# Designing an antibody against a glyoxalase-like protein

The binder covered a patch of strands and neighbouring loops, where hydrophobic side chains lay beside acidic ones, on a glyoxalase-like domain-containing protein from Actinomycetes. All structures and binding changes described here were computational predictions rather than observations.

Target sequence: MRLAGGYPVVITERLRECRDFYVGRLGFAVVFEADWFVLLDGGGVAVAFMLPEHPSAPPSPGPHTGDGAFLTLQVTDAAAEYATLLAAGVEIALPLTDEPWGQRRFGLVDPAGQWVDVVEQIQPEPGWWDPYIG

Starting antibody Fv: VH: QVQLVQSGAEVKKPGSSVKVSCKASGGTFSRHNLGWVRQAPGQGLEWMGVIIQMLGMADYPQRFQGRVTITADESTATAYMELRSLRSDDTAVYYCAREYLLRGSPKALEYWGQGTLVTVSS VL: DIQMTQSPSSLSASVGDRVTITCRASDMGDNDANWYQHKPGEAPKLLIYSTDTLETGVPSRFSGSGSGTDFTLTINNLQPEDFATYYCQQHYLSRYSFGGGTKVEIK

Antibody residues are marked HC (heavy chain) or LC (light chain) and numbered sequentially along each chain; unmarked residues belong to the target. Each step mutated the running best, initially the starting antibody.

## Step 1: HC N33->F, L55->P, K107->P

The predicted outcome for HC N33->F, L55->P and K107->P was a large loss of affinity. HC N33 and HC K107 had hydrogen-bonded to the backbone of V31, while HC L55 had nestled among Y7, F32, F37 and L39. The mutant could not be placed reliably. Phenylalanine and proline side chains cannot hydrogen-bond, and proline also constrains loops, so any of the three could have contributed.

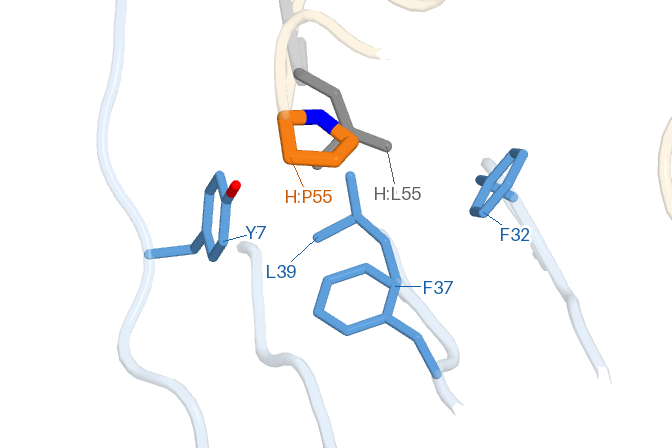
HC L55->P near Y7, F32, F37 and L39, with the old side chain gray, the new one orange and target residues blue. These views use one predicted model apiece and draw its polar contacts as dashes; the description keeps to bonds found in a majority of the models.

## Step 2: HC I52->Y, E99->V, L101->F

Following HC I52->Y, E99->V and L101->F, the target was expected to be bound far worse. HC I52 had rested against F32, HC E99 had grazed V31, and HC L101 had brushed A29 and V30. No dependable arrangement emerged, perhaps because two added rings crowded the strand.

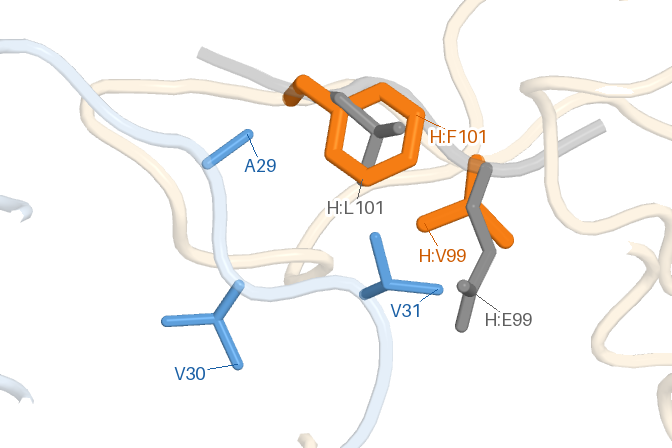
HC L101->F and E99->V beside A29, V30 and V31.

## Step 3: HC R103->F; LC L93->K

Introducing HC R103->F and LC L93->K lowered predicted binding. HC R103 had hydrogen-bonded to the backbone of G27, which phenylalanine's ring cannot do, and LC L93 had lain against E33 and A34. The new contacts were too uncertain to separate the two effects.

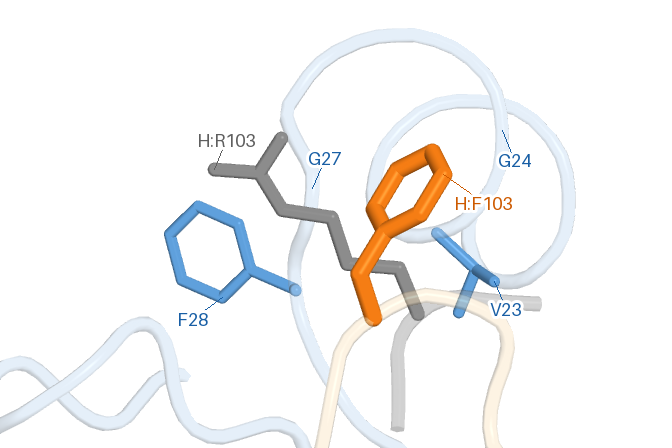
HC R103->F near V23, G24, G27 and F28.

## Step 4: HC R31->K, L102->R; LC A33->V, T53->N

Introduced into the running best, HC R31->K and L102->R with LC A33->V and T53->N produced a gain in predicted binding. HC K31 gave up the arginine's salt bridge to D41, HC R102 skimmed A29 as leucine had, and neither LC position made steady contact.

Elsewhere, HC D59 met F32, HC L101 settled against V31, and HC R103 hydrogen-bonded to the backbone of G42, although HC K107 released V30. The gain may have reflected this resettling, but no single mutation could be credited. All four were carried forward.

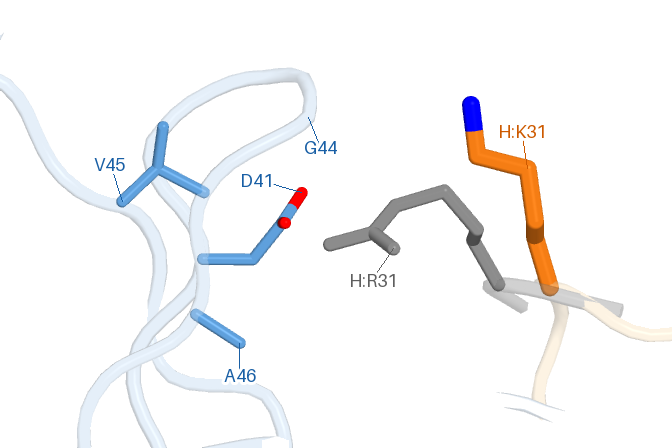
HC R31->K near D41, G44, V45 and A46.

## Step 5: HC L101->S; LC L93->G

The model said HC L101->S and LC L93->G greatly weakened the interface. The HC leucine had covered V31, and the LC leucine E33 and A34. The mutant had no trustworthy placement, plausibly because both replacements removed much nonpolar surface.

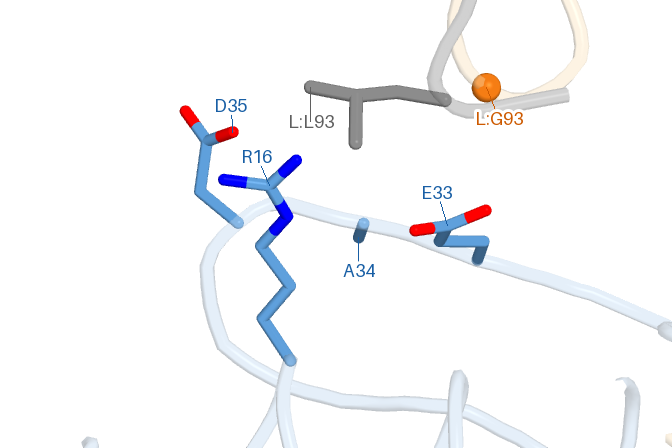
LC L93->G near R16, E33, A34 and D35.

## Step 6: HC I52->V, G104->D, K107->Q

The mutant carrying HC I52->V, G104->D and K107->Q was predicted to be roughly affinity-neutral. The smaller HC V52 still reached F32, and the backbone hydrogen bond at HC 104 shifted from F28 to G27. HC Q107 leaned on V30 instead of bonding to V31, while HC R103 lost G42. The interface apparently tolerated this rearrangement, but the mutations were not kept.

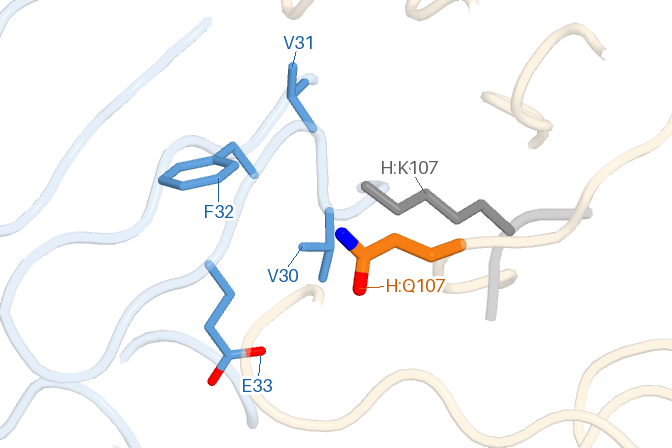
HC K107->Q beside V30, V31, F32 and E33.

## Step 7: HC K31->R, M54->R

For HC K31->R and M54->R, the prediction was little change in affinity. Both arginines formed salt bridges with D41, and HC R54 kept methionine's contact with V31 but not L39. HC K107 regained V30, and HC L101 moved from V31 to A29 and D41. Meanwhile, HC D59 left F32 and HC R103 lost its bond to G42, possibly cancelling the benefit. The running best stayed unchanged.

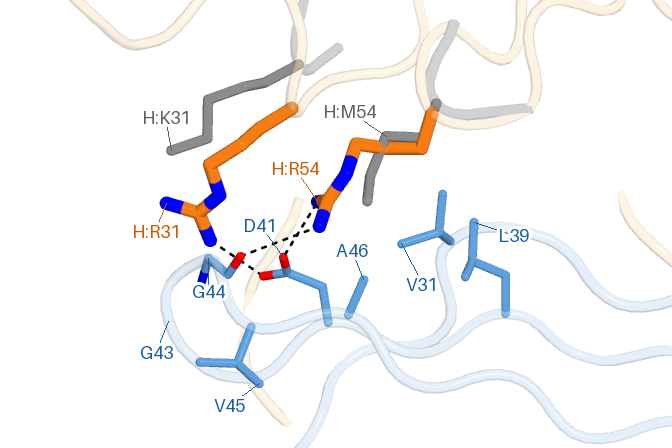
HC M54->R and K31->R near V31, L39, D41 and G44.

## Step 8: HC N33->I, L55->P, R103->Q, K107->W

After HC N33->I, L55->P, R103->Q and K107->W, predicted binding was far worse. The original side chains had supplied hydrogen bonds to the backbones of V31 and G42, plus the leucine's contact with the aromatic cluster. No reliable complex resulted. As in step 1, disturbing several anchors together obscured which mattered most.

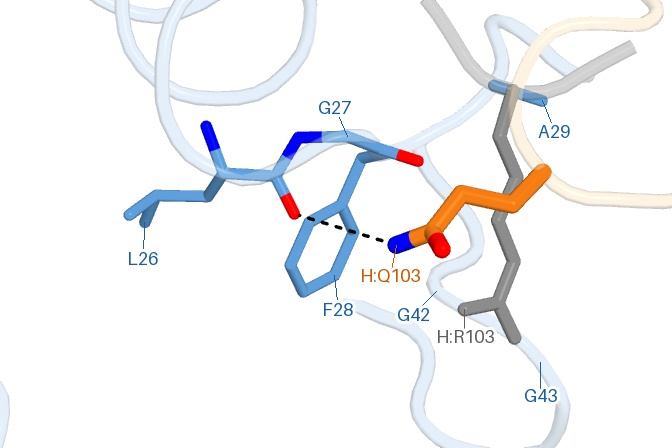
HC R103->Q near G27, F28, G42 and G43.

## Step 9: HC L55->M, R102->L, K107->W

Introducing HC L55->M, R102->L and K107->W reduced predicted binding. Methionine kept F32, F37 and L39 but missed Y7, and HC L102 had no steady contact. Tryptophan lay against V30 and V31 without lysine's hydrogen bond. The three contacts gained in step 4 also disappeared, suggesting a poorer overall fit that the added ring could not offset.

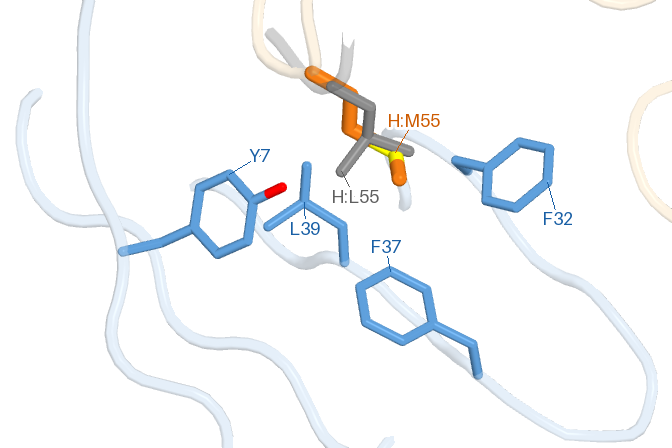
HC L55->M among Y7, F32, F37 and L39.

## Step 10: HC D59->P, L101->F; LC L93->V

In the running best, HC D59->P and L101->F with LC L93->V produced a large loss in predicted binding. These positions had touched F32, V31 and the E33–A34 pair, respectively. The mutant's position was uncertain. Although all three replacements were nonpolar, their shapes or backbone preferences may have suited this strand poorly.

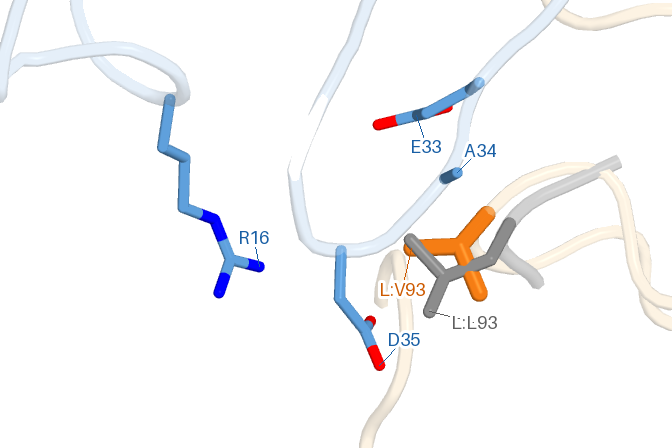
LC L93->V near R16, E33, A34 and D35.

## Step 11: HC G104->N, K107->V; LC S94->K

According to the model, HC G104->N and K107->V with LC S94->K weakened the interface severely. The old residues had hydrogen-bonded to the backbones of F28, V31 and E33, respectively, and no credible placement remained. Valine cannot replace lysine's bond, and lysine may have been too long for serine's place against F32.

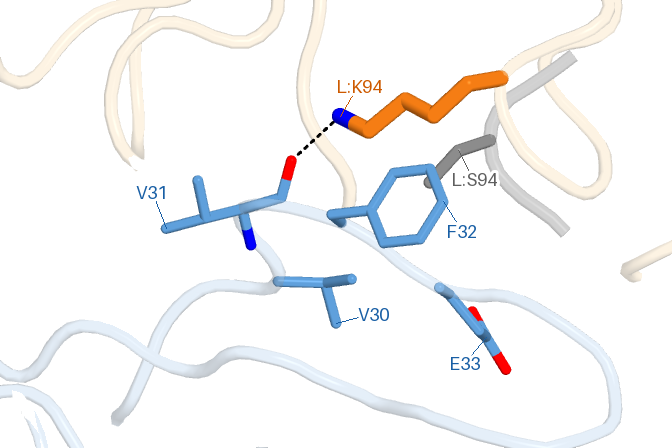
LC S94->K beside V30, V31, F32 and E33.

## Step 12: HC Q53->P, M54->R, A108->D

The combination HC Q53->P, M54->R and A108->D was predicted to be affinity-enhancing. HC R54 again gave up L39 for a salt bridge with D41 while staying against V31, a pairing suited to arginine's hydrocarbon stem and charged tip. HC 53 and HC 108 made no steady contact before or after.

Unlike in step 7, the surrounding contacts survived. Having only one arginine at D41 may have helped, as may loop stiffening by proline, but neither was isolated. All three mutations were kept.

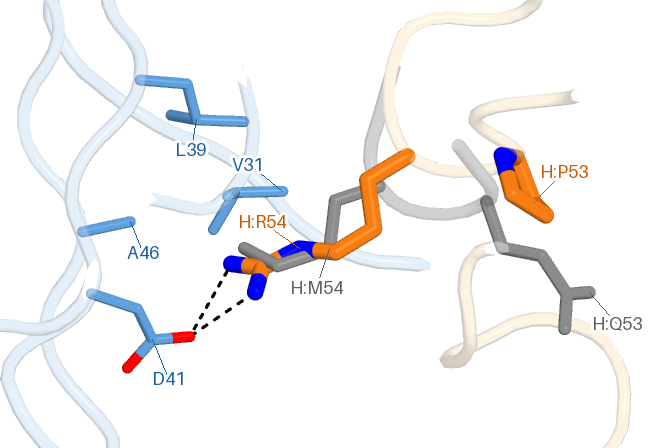
HC M54->R and Q53->P near V31, L39, D41 and A46.

## Step 13: HC R54->P, R103->Q, G104->P; LC L93->V

The prediction for HC R54->P, R103->Q and G104->P with LC L93->V was a steep fall in affinity. The HC residues had held D41 and the backbones of G27, G42 and F28, while LC L93 had spanned E33 to D35. The complex could not be modelled with confidence. Proline lacks both arginine's charge and glycine's backbone NH, so several polar links probably failed together.

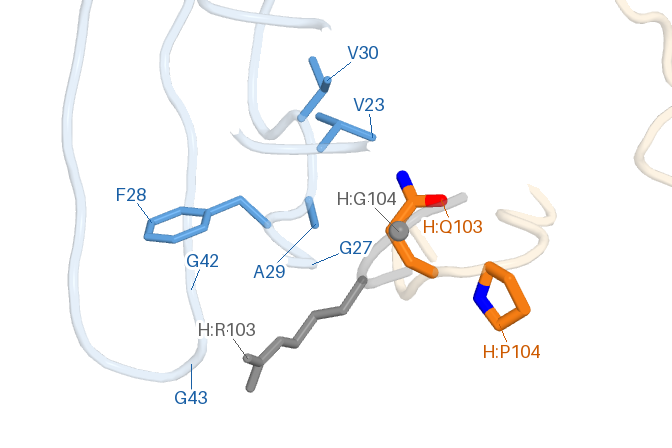
HC R103->Q and G104->P near G27, F28 and G42.

## Step 14: HC L55->D; LC L93->R

Following HC L55->D and LC L93->R, the target was expected to be bound much worse. LC R93 kept leucine's contacts and added a salt bridge to D35. However, HC D55 touched only Y7, losing F32, F37 and L39, and HC R54 slipped off V31. Putting a charge against the hydrophobic cluster was the likelier cause.

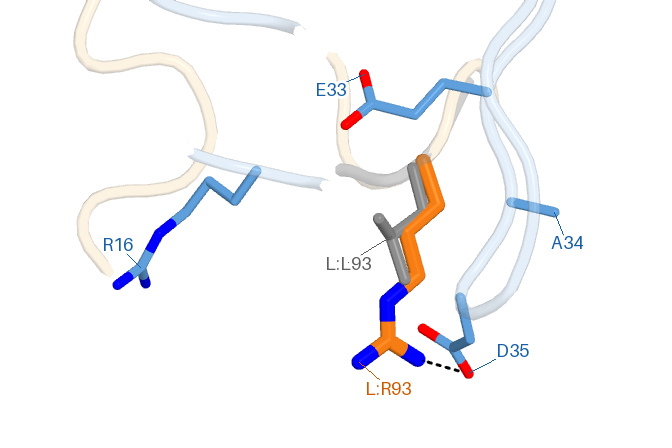
LC L93->R near R16, E33, A34 and D35.

## Step 15: HC S105->L; LC D32->Y

Introducing HC S105->L and LC D32->Y raised predicted binding. HC 105 only grazed V23 as either residue, and LC 32 had no steady contact, so the contacts did not explain the gain. Both mutations were kept.

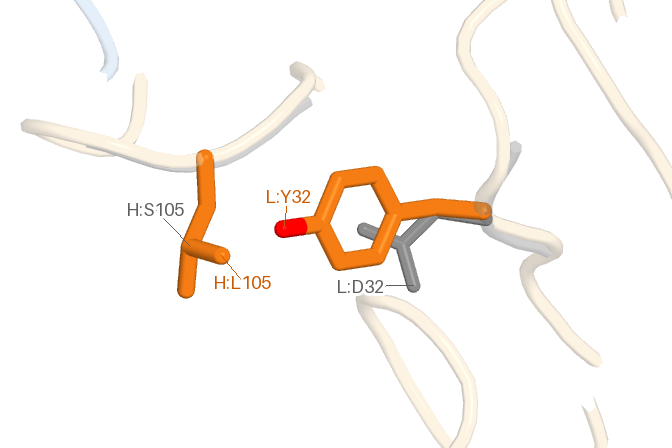
HC S105->L and LC D32->Y, with no target residue close enough to draw.

## The final design

The best design combined steps 4, 12 and 15. It had a confidently modelled interface and was predicted to bind far better than the starting antibody.

Final sequence: VH: QVQLVQSGAEVKKPGSSVKVSCKASGGTFSKHNLGWVRQAPGQGLEWMGVIIPRLGMADYPQRFQGRVTITADESTATAYMELRSLRSDDTAVYYCAREYLRRGLPKDLEYWGQGTLVTVSS VL: DIQMTQSPSSLSASVGDRVTITCRASDMGDNYVNWYQHKPGEAPKLLIYSTDNLETGVPSRFSGSGSGTDFTLTINNLQPEDFATYYCQQHYLSRYSFGGGTKVEIK

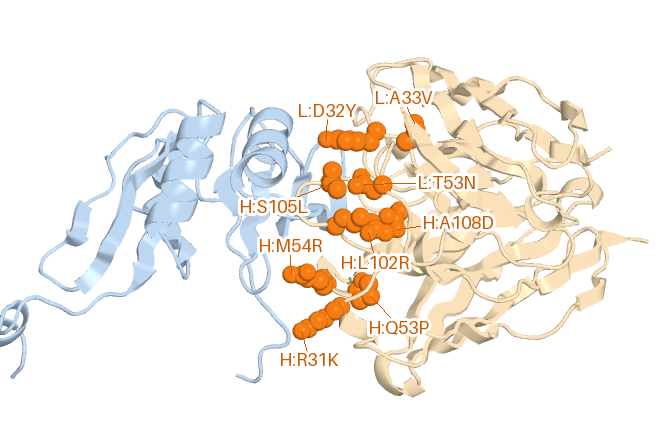
The final complex, with the target pale blue, the binder pale orange and mutated side chains as orange spheres.

## What this target wants

The predictions favored hydrophobic cover for the cluster around F32: leucine at HC 55, supported by HC I52 (or possibly valine) and HC M57. Leucines at HC 101 and LC 93 covered V31 and E33–D35. They also favored hydrogen bonds to exposed backbone, from HC N33 and HC K107 to V31, HC R103 to G27 and G42, HC G104 to F28, and LC S94 to E33. Arginine at HC 54 suited D41, while a second at HC 31 appeared unnecessary.

Although mutations were always tested in groups, the predictions argued against charge at HC 55, prolines at contacting positions, resizing HC L101, and removing several backbone hydrogen bonds at once. An added salt bridge did not make up for lost hydrophobic cover.